Researcher: A phenylalanine on one of the target's loops lies against residues from two helices of our 72-residue minibinder. The target is the probable endolytic peptidoglycan transglycosylase RlpA from a Saprospiraceae bacterium, possibly just one domain of it.

The target sequence is: MLYRIFIILTILTSKSCPQQPDFNYYEEGIASYYHDALEGNLTANGEVFTQDKLTAAHRTLPFGTRVLVHRPEVDKSIWVTINDRGPFNYKRIIDLSRSAADSLGMVHDGISDVIIKARVADSHSNVGDD

The starting binder is: QPPPFGQPPPLSEEEQKEILEEAEKMAEEGKSPEEAVEEFKRKVEEEGGPDDDYMYRLFYDYYRRIERERRQ

Folding the sequences together gives this model.
Amino acid sequence: MLYRIFIILTILTSKSCPQQPDFNYYEEGIASYYHDALEGNLTANGEVFTQDKLTAAHRTLPFGTRVLVHRPEVDKSIWVTINDRGPFNYKRIIDLSRSAADSLGMVHDGISDVIIKARVADSHSNVGDD
Amino acid sequence: QPPPFGQPPPLSEEEQKEILEEAEKMAEEGKSPEEAVEEFKRKVEEEGGPDDDYMYRLFYDYYRRIERERRQ
Repeated sequence: MLYRIFIILTILTSKSCPQQPDFNYYEEGIASYYHDALEGNLTANGEVFTQDKLTAAHRTLPFGTRVLVHRPEVDKSIWVTINDRGPFNYKRIIDLSRSAADSLGMVHDGISDVIIKARVADSHSNVGDD
Repeated sequence: QPPPFGQPPPLSEEEQKEILEEAEKMAEEGKSPEEAVEEFKRKVEEEGGPDDDYMYRLFYDYYRRIERERRQ
């Protein structure tokens, strides 16, 4: 009774379906992206940093948090996953991989104003506390 | 020379060595990674250094590597 045969057939071939999660975290500020010399270093969560993955650094968001990064200036957005800490220049809120920055068209500029949105798990404990 | 658009120039080997030495010194003092990077930022700012996240991140990465090696 619960099987919608018609819908199942169409969904099997569909592109990624954009879901608008209930965002519970919002922040505005300046983004930058990783210097190329940092390729291959370990991130704070122990992964190998590469510029070709859609990842980012944030000071407090939990590792693994999916963050929508929106650049209003050009109306572009990209999803990144938090795997590192920083930026440590507190004028900035997020450091992006180059591939993420390129998707926002900001590589040539180096920095850009962004709005970031995330769904953070219900926990109120700090990331990495254990 | 002003930094290129998008990224500052790479640090010299001497600058990288100085950053590593600071990270090692602070790790001997038992500072947390957050305390250490804040103190490093203050030193850079006092010396008129660039307000550039690349140096701070390199310091943080060195510091965390030292901590991992101490734990095994």

Modeller: That is target Phe88, met by Val37 and Lys41 on the binder's helix 2 and by Tyr56, Arg57 and Tyr60 on helix 3. All structures and binding effects here come from computation, not measurement. Each trial is compared with the parent, the best design up to that point.

Researcher: Gln7, in the binder's N-terminal loop, rests against target Tyr33, His35 and Asp36 and hydrogen-bonds to the backbone of Tyr34 and Asp36. What does p.Gln7Thr do?

Modeller: It is predicted to weaken binding, and the binder cannot be placed reliably. Threonine is polar too, but probably too short to reach that backbone.

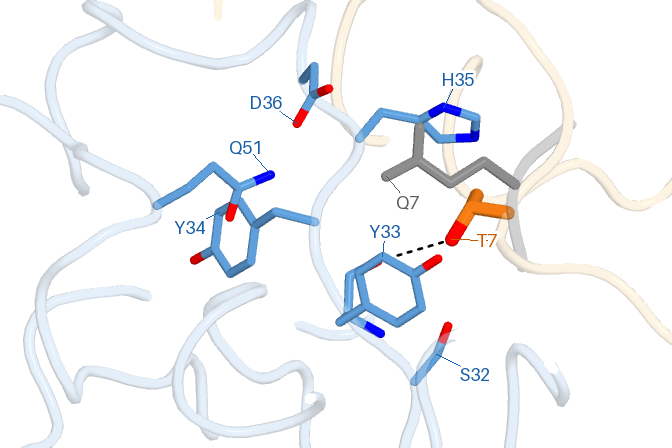
Binder p.Gln7Thr beside target Tyr33 to Asp36, with the old side chain gray, the new one orange and target residues blue. Throughout, dashed lines are the polar contacts of just the one model drawn; some don't hold up in repeat predictions, and the text doesn't count them.

Researcher: And p.Gln7Trp, replacing the same backbone-binding glutamine?

Modeller: That is expected to hurt as well, with no dependable pose. Tryptophan has size, but it lacks the amide's ability to both donate and accept hydrogen bonds, which may matter here.

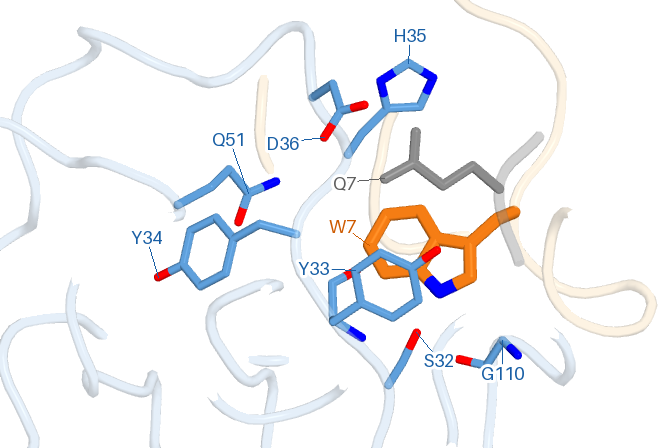
Binder p.Gln7Trp, overlaid on the parent's pose, near target Tyr33 to Asp36.

Researcher: On binder helix 3, Tyr60 lies against target Arg85 and Phe88, while Asp61 sits near the like charge of target Asp84. How do p.Tyr60Glu and p.Asp61Ala fare together?

Modeller: They come out far behind in the prediction, and their contacts are uncertain. Trading an aromatic ring for a carboxylate beside Phe88 could be costly, but this trial cannot separate the two mutations.

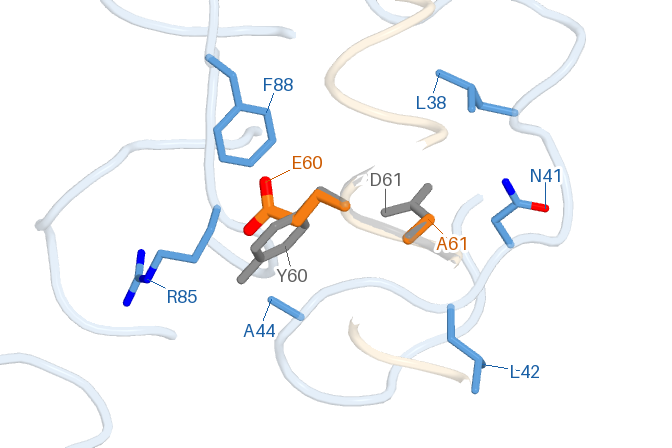
Binder p.Tyr60Glu and p.Asp61Ala, overlaid on the parent's pose, with target Asn41, Arg85 and Phe88.

Researcher: Binder Gly6, in the loop, only grazes target Tyr33 and His108. What about p.Gly6Pro?

Modeller: It is predicted to be tolerated, with binding about unchanged, so the parent stays. Pro6 has no stable contact, though binder Pro2 now meets target His108, and binder Pro4 and Phe5 engage target Val107, the latter through a backbone hydrogen bond. These additions bring no evident benefit.

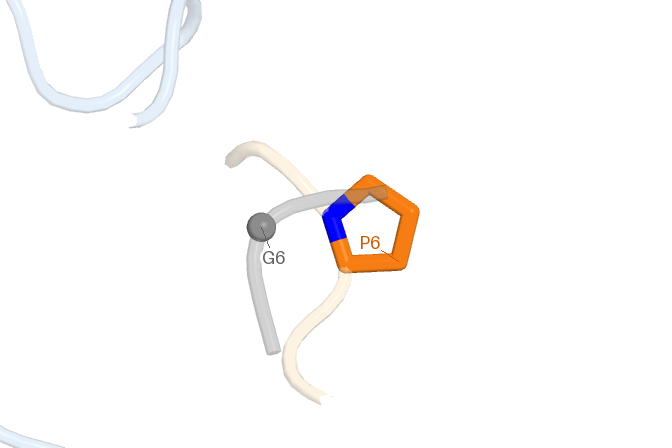
Binder p.Gly6Pro, with the parent overlaid on the new pose and no target residue near enough to draw.

Researcher: Suppose p.Gln7Thr, at the glutamine that binds the target's backbone, comes with p.Val37Ile, at the helix 2 valine touching target Phe88.

Modeller: The pair is predicted to diminish binding and leaves the pose unresolved. The threonine already falls behind alone. Isoleucine does not rescue it, and its own effect is unknown.

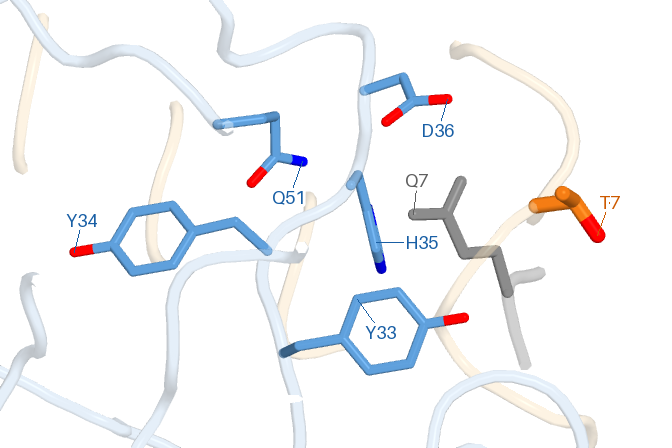
Binder p.Gln7Thr with target Tyr33 to Asp36 and Gln51.

Researcher: Binder Asp53, on helix 3, touches target Pro87 and Asn89 and hydrogen-bonds to the backbone of Phe88 and Asn89. It also sits near target Asp95. What happens with p.Asp53Tyr?

Modeller: It is predicted to be very damaging, and no trustworthy complex emerges. A small carboxylate suits backbone NH groups, whereas a bulky ring may crowd the loop, outweighing any relief of charge repulsion.

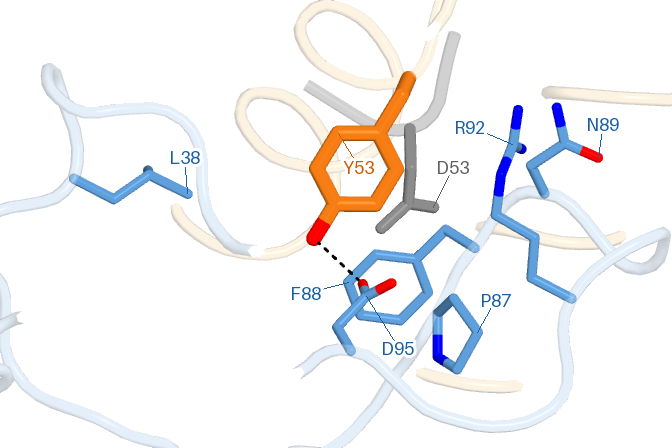
Binder p.Asp53Tyr with target Pro87, Phe88, Asn89 and Asp95.

Researcher: In the binder loop before helix 3, Asp51 hydrogen-bonds to target Asn89 through both side chain and backbone. And p.Asp51Ala?

Modeller: That is expected to hurt. The placement is unclear, but alanine cannot make the side-chain bond, which probably helps hold this loop against the target.

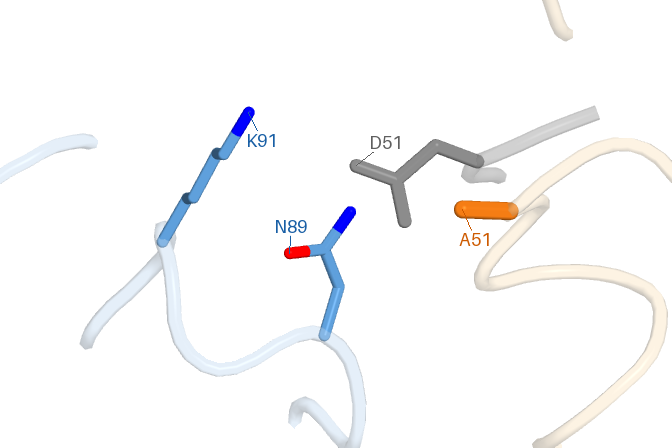
Binder p.Asp51Ala near target Asn89 and Lys91.

Researcher: Binder Asp53 holds the target's Phe88 loop, and its neighbour Tyr54 leans on target His35, Ala37 and Leu38. What comes of p.Asp53Trp with p.Tyr54Ser?

Modeller: They are predicted to weaken binding greatly, without a reliable pose. Tryptophan may crowd the loop, and serine would give up most of the nonpolar contact. Either or both could be responsible.

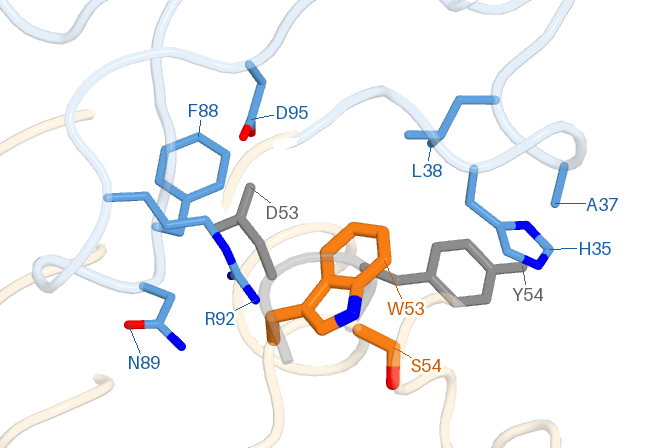
Binder p.Asp53Trp and p.Tyr54Ser with target His35, Ala37, Leu38, Phe88 and Asn89.

Researcher: In the binder's N-terminal loop, Gly6 brushes target Tyr33 and His108, and Pro10 meets target His35. How about p.Gly6Ala plus p.Pro10Ser?

Modeller: This variant comes out behind in the prediction, with uncertain contacts. Since position 6 tolerates proline, losing the rigid Pro10 ring is a plausible cause, though neither mutation is isolated.

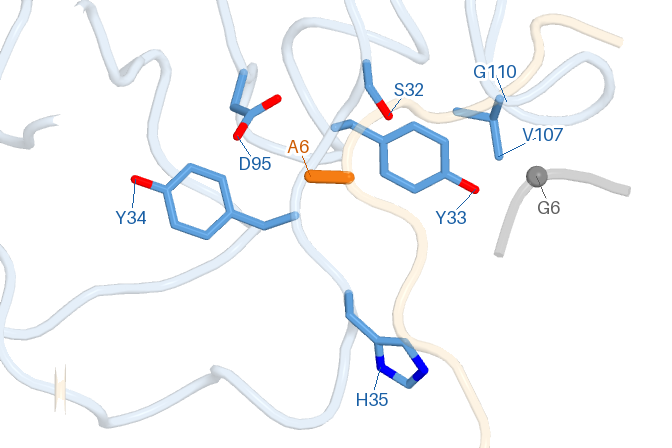
Binder p.Gly6Ala, overlaid on the parent's pose, near target Tyr33, His35 and Val107.

Researcher: Back at binder Gln7, bonded to the backbone of target Tyr34 and Asp36, what does p.Gln7Asn give?

Modeller: It is predicted to diminish binding, and the pose is unsettled. Asparagine keeps the amide but is one methylene shorter, suggesting that reach matters as well as chemistry.

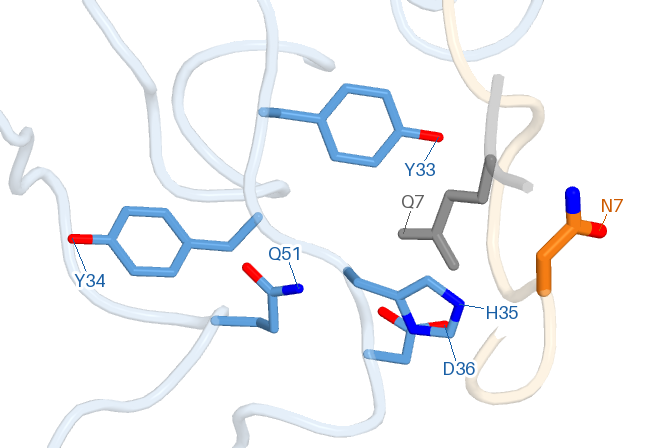
Binder p.Gln7Asn, overlaid on the parent's pose, beside target Tyr33 to Asp36.

Researcher: The parent is still the starting design, with its Asp61 near target Asp84. What about p.Asp61Ser?

Modeller: That is predicted to boost binding and becomes the parent. Ser61 contacts target Asn41. Binder Arg57 gains a hydrogen bond to target Tyr34, while binder Leu58 and Tyr60 reach target Leu38 and Ala44, respectively. Removing the repulsion between carboxylates probably lets helix 3 settle in.

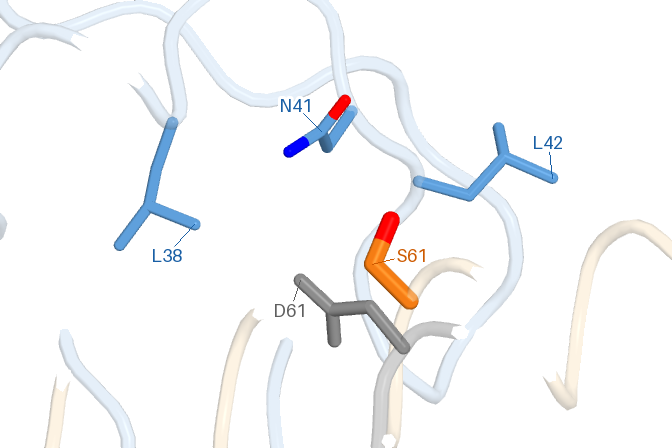
Binder p.Asp61Ser with target Leu38, Asn41 and Leu42.

Researcher: Further along that helix, Arg64 touches target Ala44 and hydrogen-bonds to its backbone, and binder Arg68 skims target Leu42. How do p.Arg64Tyr and p.Arg68Leu do?

Modeller: Together they are expected to hurt. Tyr64 makes only faint contact with target Thr43 to Gly46, and Leu68 merely skims Leu42. A looser fit at Ala44 may explain it, but either mutation could contribute.

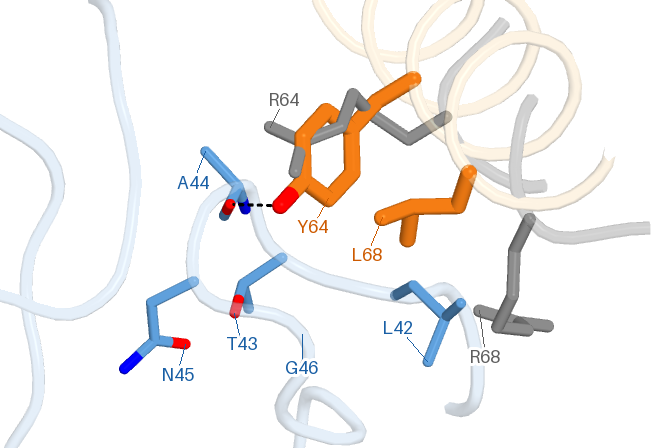
Binder p.Arg64Tyr and p.Arg68Leu along target Leu42 to Gly46.

Researcher: With Ser61 in place, binder Asp53 still bonds to the backbone of target Phe88 and Asn89. What does p.Asp53Tyr do in this parent?

Modeller: Again it comes out far behind in the prediction, with no credible placement. The same result in both backgrounds points to a local problem, probably bulk or the lost carboxylate.

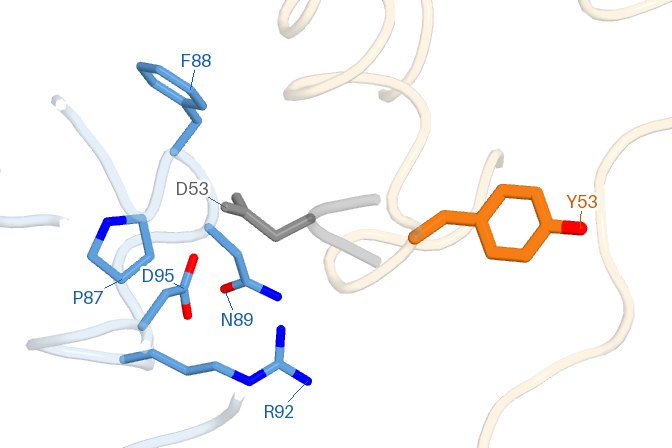
Binder p.Asp53Tyr, overlaid on the parent's pose, with target Phe88, Asn89, Arg92 and Asp95.

Researcher: In the binder's loops, Pro4 has no lasting target contact, and Asp51 bonds to target Asn89. What about p.Pro4Asn with p.Asp51Glu?

Modeller: The combination is predicted to be highly damaging, and its contacts cannot be read reliably. Glutamate keeps the charge but may overshoot Asn89. Losing the proline could also loosen the N-terminus, so the cause stays open.

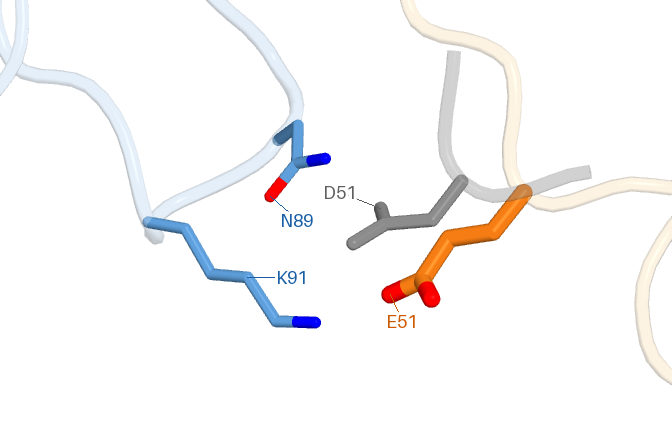
Binder p.Asp51Glu near target Asn89 and Lys91.

Researcher: In this parent's loop, Phe5 lightly meets target Val107 and His108. Binder Gln7 lies against target Tyr33 and His35 and keeps its bonds to the target's backbone. And p.Phe5Tyr with p.Gln7His?

Modeller: They are predicted to diminish binding sharply, leaving no clear pose. Histidine may not reproduce glutamine's bonding geometry, in line with the other replacements there, but the added hydroxyl at position 5 could also matter.

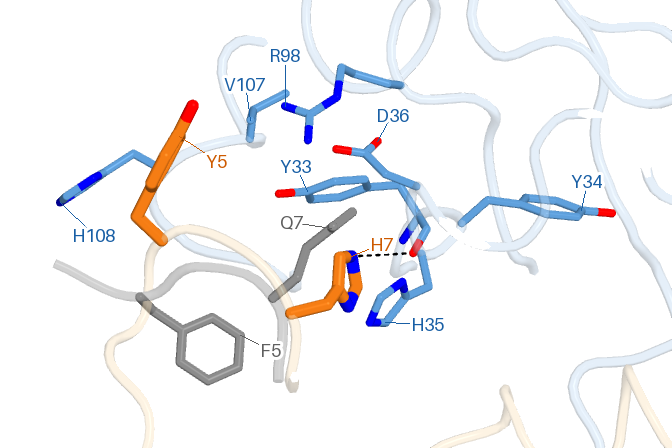
Binder p.Phe5Tyr and p.Gln7His with target Tyr33 to Asp36, Val107 and His108.

Researcher: Binder Tyr54 covers target His35, Ala37 and Leu38, and binder Arg64 touches and bonds to target Ala44. How do p.Tyr54Phe and p.Arg64Leu fare?

Modeller: They come out ahead in the prediction, and both are carried forward. Phe54 keeps the same partners, and Leu64 rests on Ala44 without the hydrogen bond. Binder Pro10, Lys41 and Leu58 lose their packing against target His35, Phe88 and Leu38, respectively, so the contacts do not readily explain the gain. Nonpolar side chains may be cheaper to bury here, but neither mutation can take sole credit.

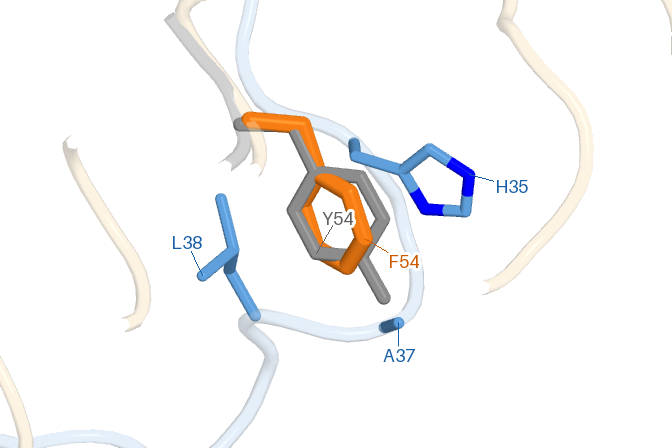
Binder p.Tyr54Phe with target His35, Ala37 and Leu38.

Researcher: Binder Met26, on helix 1, makes no consistent target contact. Binder Ser61 now touches target Asn41 and bonds to the backbone of Leu42. What do p.Met26Leu and p.Ser61Tyr do?

Modeller: They are predicted to strengthen binding and join the parent. Leu26 stays off the interface, while Tyr61 fits against target Leu38, Asn41, Thr43 and Asp84 and hydrogen-bonds to Asp84. Binder Lys41 regains its packing with target Phe88, and binder Arg68 bonds to the backbone of target Thr43. Binder Asp53 loses its bonds to the target's backbone, but also its closeness to target Asp95. Tyrosine is the likelier contributor, filling space and offering the carboxylate a donor, though it is not tested alone.

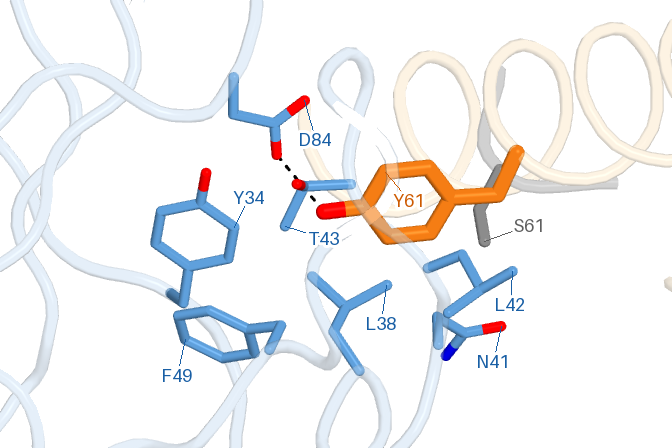
Binder p.Ser61Tyr with target Leu38, Asn41, Thr43 and Asp84.

Researcher: Binder Arg68 now lies along target Leu42, besides bonding to the Thr43 backbone. What about p.Arg68Met?

Modeller: It is expected to hurt, so arginine stays. Met68 only grazes Leu42, while binder Asp53 recovers its backbone bonds and its proximity to target Asp95. The likely cost is the lost bond to Thr43, which methionine's side chain cannot donate, together with looser packing.

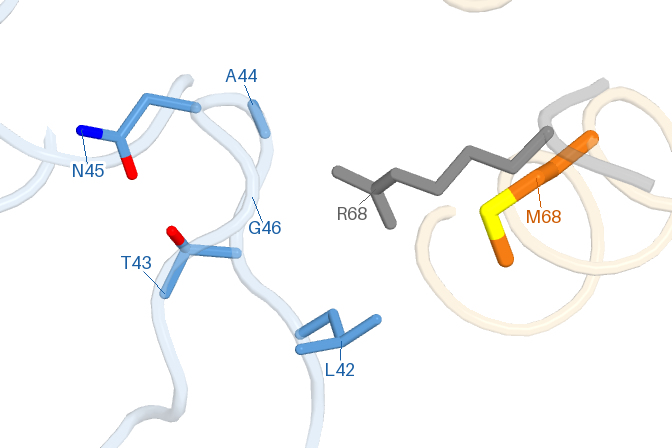
Binder p.Arg68Met along target Leu42 to Gly46.

Researcher: Which design is best overall?

Modeller: The one carrying p.Met26Leu, p.Tyr54Phe, p.Asp61Tyr and p.Arg64Leu. It comes out far ahead of the start in the prediction, with a confidently modelled interface.

Its sequence is: QPPPFGQPPPLSEEEQKEILEEAEKLAEEGKSPEEAVEEFKRKVEEEGGPDDDFMYRLFYYYYLRIERERRQ

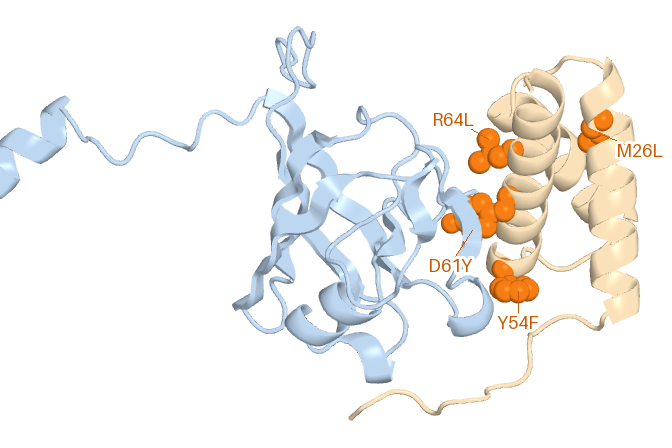
The final complex, with the target pale blue, the binder pale orange and side chains that differ from the start as orange spheres.

Researcher: So what does this target want from a binder?

Modeller: The predictions favor an interface built on helix 3. Binder Tyr56, Arg57 and Tyr60, with Val37 and Lys41 from helix 2, surround target Phe88. Arg57 also forms salt bridges with target Asp84 and Asp95, and binder Glu38 bonds to target Tyr90. Those roles rest on modelled contacts, since none of these binder positions is mutated alone.

At binder position 61, the predictions favor a neutral side chain over an acid, with the best design using a tyrosine that reaches target Asp84. They also favor phenylalanine at 54 paired with leucine at 64, against target Leu38 and Ala44, and a long donor such as arginine at 68.

They favor keeping the binder's short aspartates at 51 and 53, which end up bonded to target Asn89 and salt-bridged to target Arg92, respectively. Binder Gln7 is preferred over every variant replacing it, although it is not among the final design's contacts. Avoid bulky aromatics at 53 and a negative charge at 61 and, less certainly, avoid removing the rings at 54 and 60.